Target, the IIB component of a fructose-specific phosphotransferase enzyme from Syntrophaceae: MNVVLVRVDNRLIHGQILEAWVPFLQAEGIVVADDGVASDFFRETVIRMAVPREIEVIVCSVADLSKNFPGAQSEGPRSIVLFGDAGAALRAHQGGFRFERLNLGNIYSEECVVSCTPSVQLDRKELDDVLSLLRAGVAIDLRRVPTDNPPDLQSILRKVGAGEEKRL

Starting minibinder, 66 residues: MRTREEYIRRALELFREFLRTGDEETLEELARLFIEADEDPDDLWEAMREHFADNREAFESALRRR

Computed backbone of the complex, before any changes:
Amino acid sequence: MNVVLVRVDNRLIHGQILEAWVPFLQAEGIVVADDGVASDFFRETVIRMAVPREIEVIVCSVADLSKNFPGAQSEGPRSIVLFGDAGAALRAHQGGFRFERLNLGNIYSEECVVSCTPSVQLDRKELDDVLSLLRAGVAIDLRRVPTDNPPDLQSILRKVGAGEEKRL
Amino acid sequence: MRTREEYIRRALELFREFLRTGDEETLEELARLFIEADEDPDDLWEAMREHFADNREAFESALRRR
């Protein structure tokens, strides 16, 4: 596959992806890499039915993503790879699936310690996983949709300081 | 706009109709409810989970008919 976007979205498939990112990127495929979905026949079926027929859908575990698609993926169908949380993206990266950028599209948490944008609210665990991805050399993109122009993550982190309050 | 209860009720109606008919458009409409839920789609998944578990074989049979 030719990976054109790697995104974290708690909702996995949603209108922002199908209506904004797919046409913007001219995506031909979507890969849902999520352990819960990969082990849930009904949830996998519903996700496959939610995507237009012209878009190829692959549902797999996080480990199988890394096993089947090692390294940088730059040939074949233009594909969006979706994770349900930053921890899944980190595990995939550690397992050998390489990407230079991660889009944080939608992350909601009641235990938010950093509010990056209205749609990206990180708890302690998510923040630690995102920081691990930054240390691994992965750039973070905070656009909810392609036309957004949010501040960069490092600017937000400097402004909030160590463990400071979220903003909505 | 639909409330959480209206989403769940509609999802159950479509699920039952799909089990009965195997109609692909019914399944597609059910799938759209999950991607249209603006609040917490995990609420809809959780509400439907027991119904799917109780009817897994019927659901698989309906899938083969579509």

The binder's second and third helices rest against a largely hydrophobic target helix bearing Phe41, Phe42, Thr45, Val46, Met49 and Ala50. Nearby target loops supply Arg11, Ile13, His14 and Arg53. All structures here are computed rather than measured, so every effect on binding is a prediction. Each trial edits the baseline, the best binder so far.

## Trial 1: E28R

Binder Glu28, in helix 2, touches target Met49 and forms a salt bridge with target Arg53. What does reversing its charge do?

Result: The modelled interaction gets stronger, and E28R enters the baseline. Arg28 hydrogen-bonds to the target backbone at Met49 and Val51, which probably outweighs having a like charge beside Arg53.

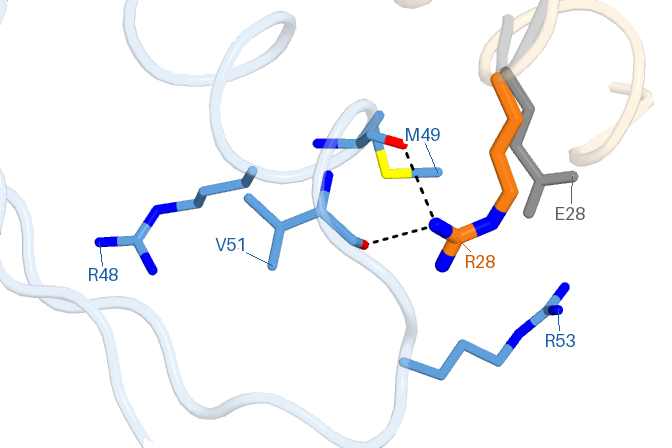
E28R near target Met49, Val51 and Arg53, with the old side chain gray, the new orange and the target blue. Only one of the repeated predictions is pictured each time, with dashes for its possible hydrogen bonds; only those that persist from model to model count as bonds in the text.

## Trial 2: F34L, D42N, F59Y

Binder Phe34 lies against target Phe42 and Val46, Phe59 meets target Phe41, Phe42 and Thr45, and Asp42 has no steady partner. How do three conservative edits fare?

Result: Computed binding goes down sharply. Leu34 keeps both partners, Asn42 finds none, and Tyr59 loses target Phe42. Poorer coverage of that ring may matter, but no edit is isolated.

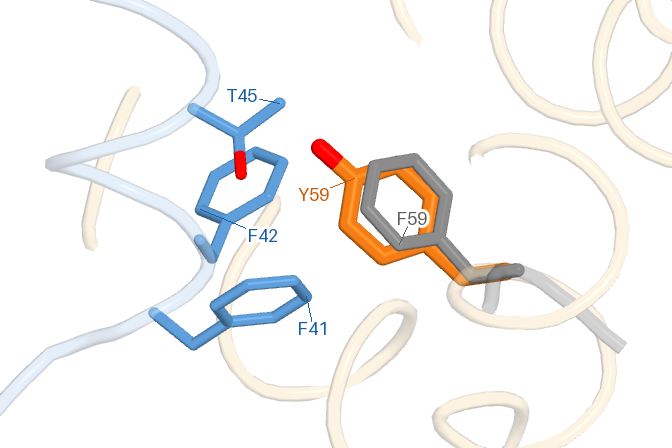
F59Y beside target Phe41, Phe42 and Thr45.

## Trial 3: L63V

Binder Leu63, late in helix 3, contacts target Phe41 and Thr45. What happens with a shorter side chain?

Result: The edit is predicted to be tolerated, but is not adopted. Valine apparently suffices to reach both partners, while binder Arg64 replaces Arg56 against Phe41.

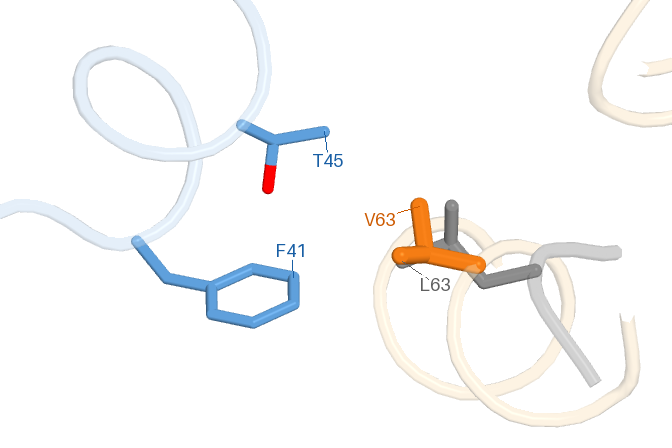
L63V beside target Phe41 and Thr45.

## Trial 4: W45Y, F52Y, R56P

In binder helix 3, Trp45 covers target Phe42, Arg43 and Val46, Phe52 touches Phe41 and Phe42, and Arg56 touches Phe41. What do two tyrosines and a proline bring?

Result: The modelled interface deteriorates. Tyr45 retains its partners, but Tyr52 and Pro56 both lose target Phe41. Proline, which disrupts helical hydrogen bonding, is a plausible culprit.

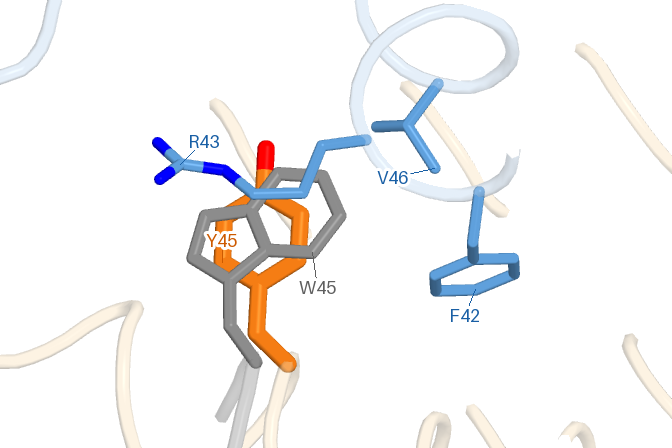
W45Y against target Phe42, Arg43 and Val46.

## Trial 5: W45Y, F52Y, L63V

The same aromatic positions change, now with binder Leu63, the neighbor of target Phe41 and Thr45. How does this combination compare?

Result: The modelled interface improves, and all three edits carry forward. Tyr45 and Val63 keep their partners, while Tyr52 touches only target Phe42. Binder Asp42 gains a salt bridge with target Arg43, and Leu27 reaches target Thr45. The contrast with trial 4 adds to suspicion of the proline.

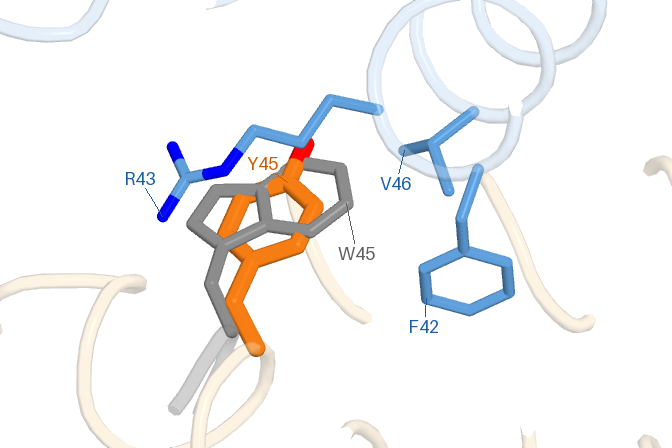
W45Y amid target Phe42, Arg43 and Val46.

## Trial 6: Y45W

Binder Tyr45 rests on target Phe42, Arg43 and Val46. What if tryptophan alone returns?

Result: The design is less likely to bind, by the model, so Tyr45 stays. Tryptophan touches the same residues, but binder Asp42 loses its bridge to Arg43. The smaller ring may better accommodate that pairing.

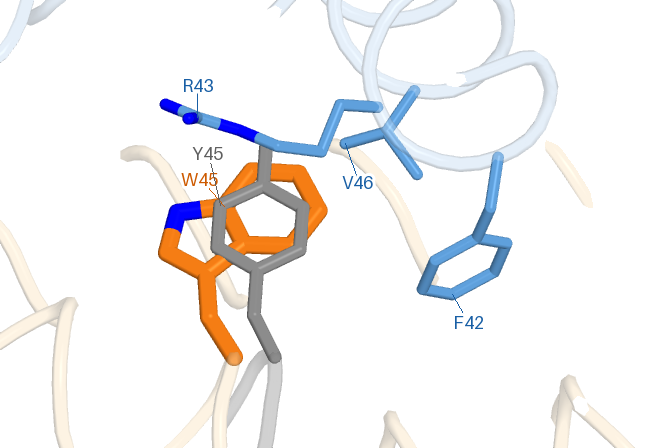
Y45W against target Phe42, Arg43 and Val46.

## Trial 7: E60K

Binder Glu60 leans on target Phe41. Does its charge matter?

Result: Computed binding holds level, and the baseline stands. Lysine also touches the ring, suggesting that the side chain's carbons make this contact.

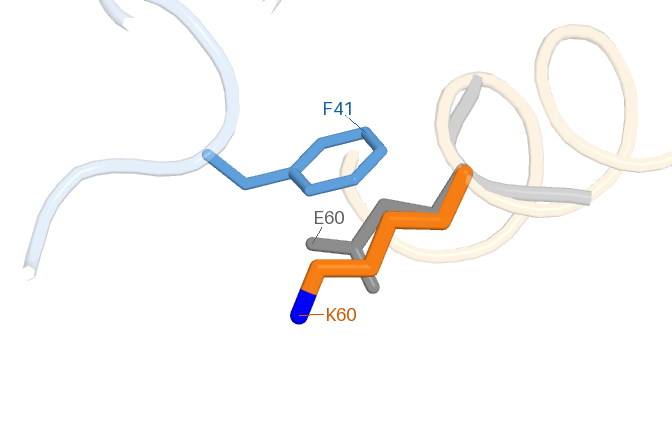
E60K beside target Phe41.

## Trial 8: F34W, E60Y, R64V

Binder Phe34 contacts target Phe42 and Val46, Glu60 touches Phe41, and Arg64 grazes it. What follows from two larger rings and a valine?

Result: The modelled interaction gets much weaker. Trp34 and Tyr60 keep their partners, and Val64 has none. Binder Tyr45 leaves target Val46 and hydrogen-bonds to target Asp40. Crowding by Trp34 is one possible explanation.

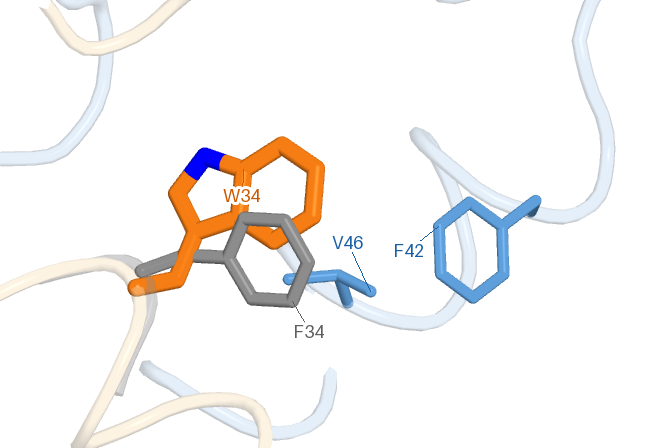
F34W against target Phe42 and Val46.

## Trial 9: A31R

Binder Ala31, in helix 2, sits among target Val46, Met49 and Ala50. How does arginine fare here?

Result: The edit is predicted to be severely damaging. No reliable bound arrangement emerges, probably because this snug, nonpolar spot cannot house a long, charged side chain.

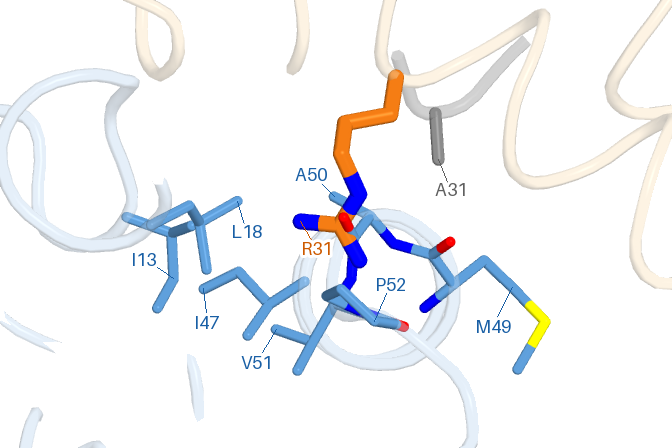
A31R laid onto the earlier design's pose, near target Ile47, Met49, Ala50 and Val51.

## Trial 10: M48H

Binder Met48, in helix 3, touches target Phe42. What does histidine offer?

Result: Computed binding goes down. His48 still meets Phe42, while binder Ile35 loses target His14. A rigid, polar ring may suit this hydrophobic surface less than flexible methionine.

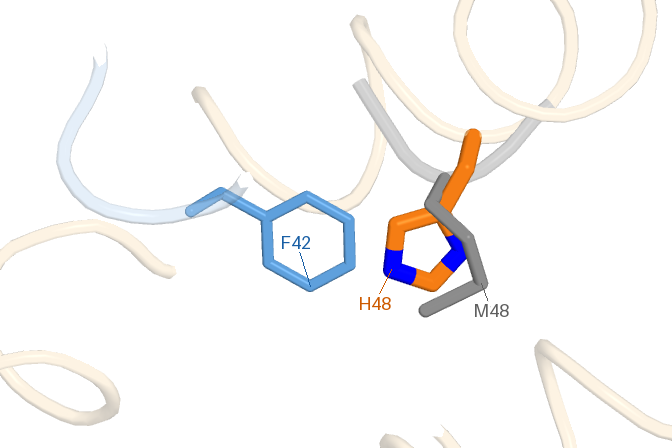
M48H beside target Phe42.

## Trial 11: E25D, L27A, A31S

In binder helix 2, Glu25 pairs with target Arg53, Leu27 touches target Thr45 and Met49, and Ala31 meets Val46, Met49 and Ala50. How does the interface respond?

Result: The modelled interface deteriorates greatly. Asp25 loses its bridge, Ala27 loses Thr45, and Ser31 hydrogen-bonds to the Val46 backbone. Binder Arg28 also loses both backbone hydrogen bonds. Looser packing around target Met49 may be responsible, though the edits cannot be separated.

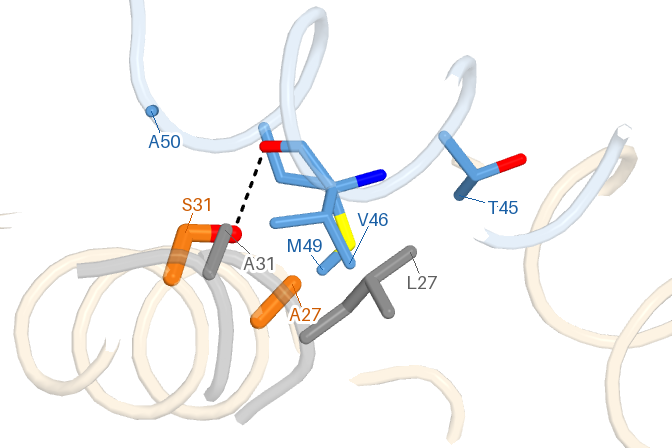
A31S and L27A facing target Thr45, Val46, Met49 and Ala50.

## Trial 12: L30F

Binder Leu30, in helix 2, makes no steady target contact in the baseline. What does an aromatic ring change?

Result: The edit is predicted to be advantageous and joins the baseline. Phe30 reaches target Phe42, which binder Phe15 no longer touches. The ring likely fills space that leucine leaves open.

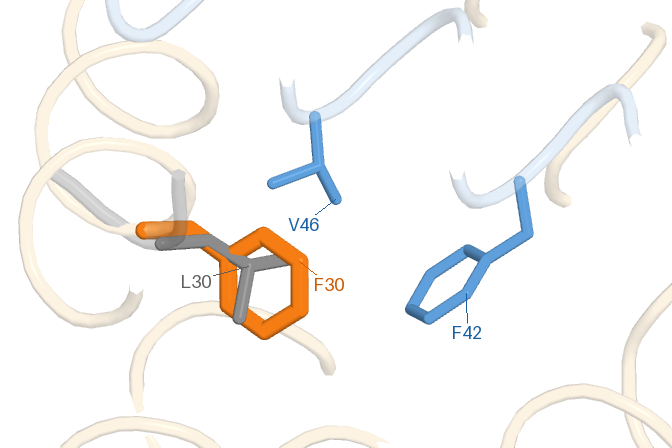
L30F near target Phe42 and Val46.

## Trial 13: D54A

Binder Asp54, in helix 3, lacks a steady target partner. Does removing its charge register?

Result: The modelled interaction is essentially unchanged, and Asp54 stays. Alanine makes no contact either, as expected away from the interface.

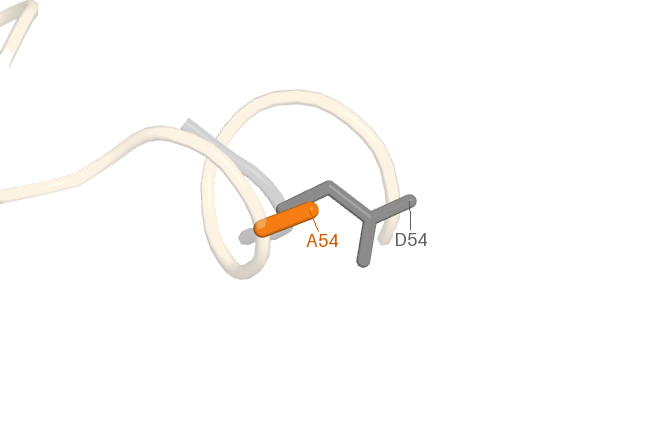
D54A, with no target residue close enough to draw.

## Trial 14: A47V

Binder Ala47, also in helix 3, has no lasting target contact. What does extra bulk do?

Result: The design is about as likely to bind, by the model, and Ala47 remains. Valine gains no partner. Elsewhere, binder Arg49 pairs with target Asp40 and Leu27 slips off target Thr45.

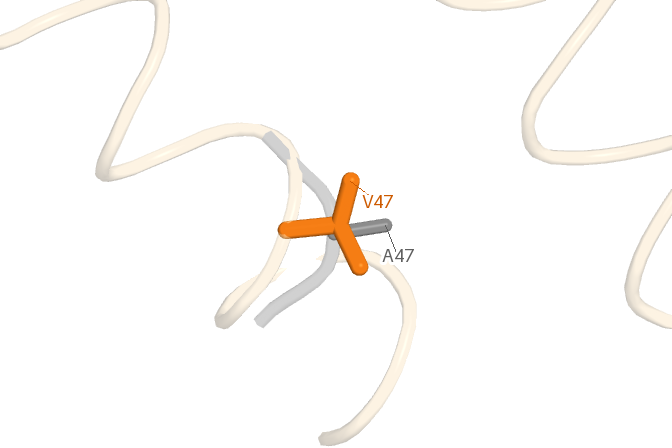
A47V, with no target residue within drawing distance.

## Trial 15: E25L

Binder Glu25 forms a salt bridge with target Arg53. What does a nonpolar replacement do?

Result: Computed binding is about the same, so the baseline stands. Leu25 loses the bridge, which appears dispensable, perhaps because binder Glu24 also pairs with Arg53.

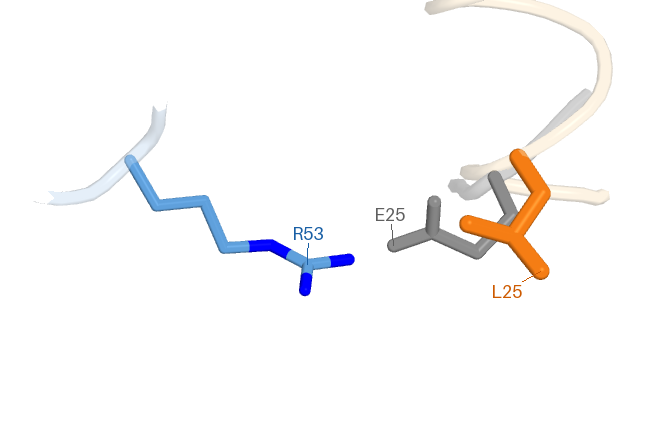
E25L near target Arg53.

## Trial 16: L27N

Binder Leu27 lies beside target Thr45 and Met49. How does a polar residue of similar size compare?

Result: The modelled interaction gets far weaker. The binder shifts, Asn27 touches only Met49, and binder Arg28 lets go of that methionine. A hydrophobic side chain here probably helps seat helix 2.

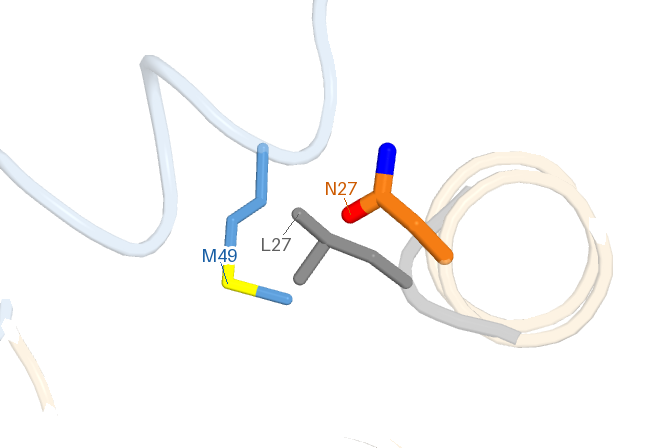
L27N near target Met49, with the old binder laid onto the new pose.

## Trial 17: E24W, Y45D, F59Y

Binder Glu24 touches target Met49 and pairs with Arg53. Binder Tyr45 covers target Phe42, Arg43 and Val46, while Phe59 meets Phe41, Phe42 and Thr45. What does changing all three do?

Result: Computed binding goes down steeply. Trp24 loses the Arg53 bridge, and Tyr59 keeps its partners. Asp45 pairs with Arg43 but abandons Phe42 and Val46, a loss of hydrophobic cover that may contribute.

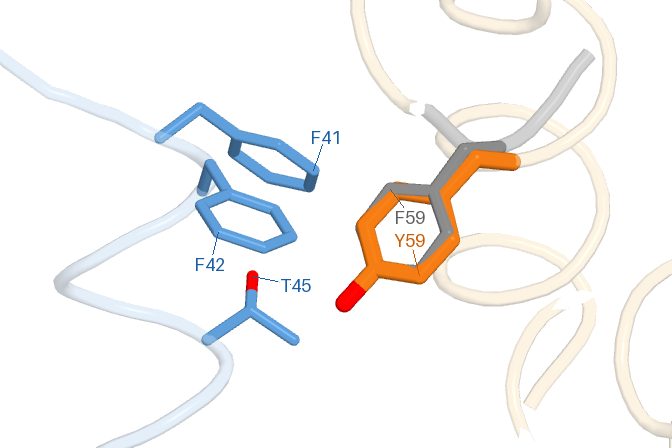
F59Y against target Phe41, Phe42 and Thr45.

## Trial 18: I35V

Binder Ile35, in helix 2, contacts target Ile13, His14 and Ala50. Does one carbon fewer matter?

Result: The edit is predicted to be neutral, and Ile35 stays. Valine seems large enough, keeping all three contacts, and a backbone hydrogen bond forms with target Gly15.

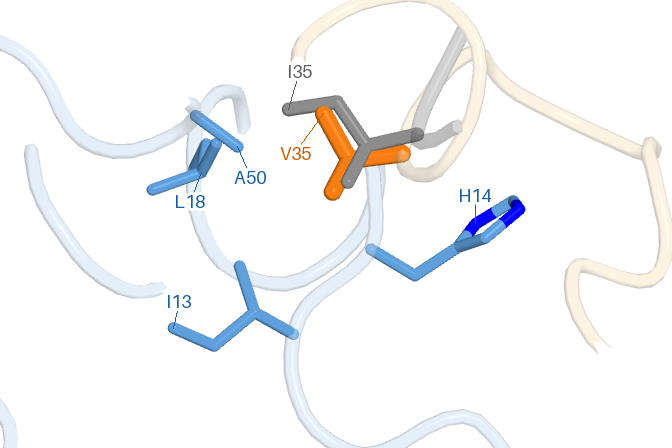
I35V beside target Ile13, His14 and Ala50.

## What this target wants

The best design comes from trial 12 and carries E28R, L30F, W45Y, F52Y and L63V. It is far more likely to bind than the start, by the model, and its predicted interface is confident.

Final sequence: MRTREEYIRRALELFREFLRTGDEETLREFARLFIEADEDPDDLYEAMREHYADNREAFESAVRRR

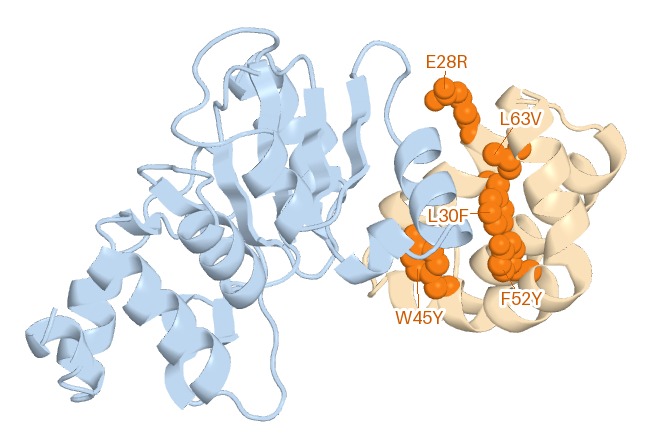
The final complex, with the target pale blue, the binder pale orange and side chains that differ from the start as orange spheres.

The predictions favor surrounding target Phe42 with aromatic and hydrophobic side chains: binder Phe30, Phe34, Tyr45, Met48, Tyr52 and Phe59. Single edits support Phe30, Tyr45 and Met48, while the case for Phe34 and Phe59 rests on combined edits.

Around target Met49, they favor a hydrophobic residue at binder position 27, a small one at 31, and an arginine at 28 that reaches the target backbone. Valine or a larger aliphatic residue serves at binder positions 35 and 63, and positions 25, 47, 54 and 60 tolerate the changes tried.

The predictions argue against bulky charge at binder position 31, polar replacements at 27 and 48, and probably proline within helix 3.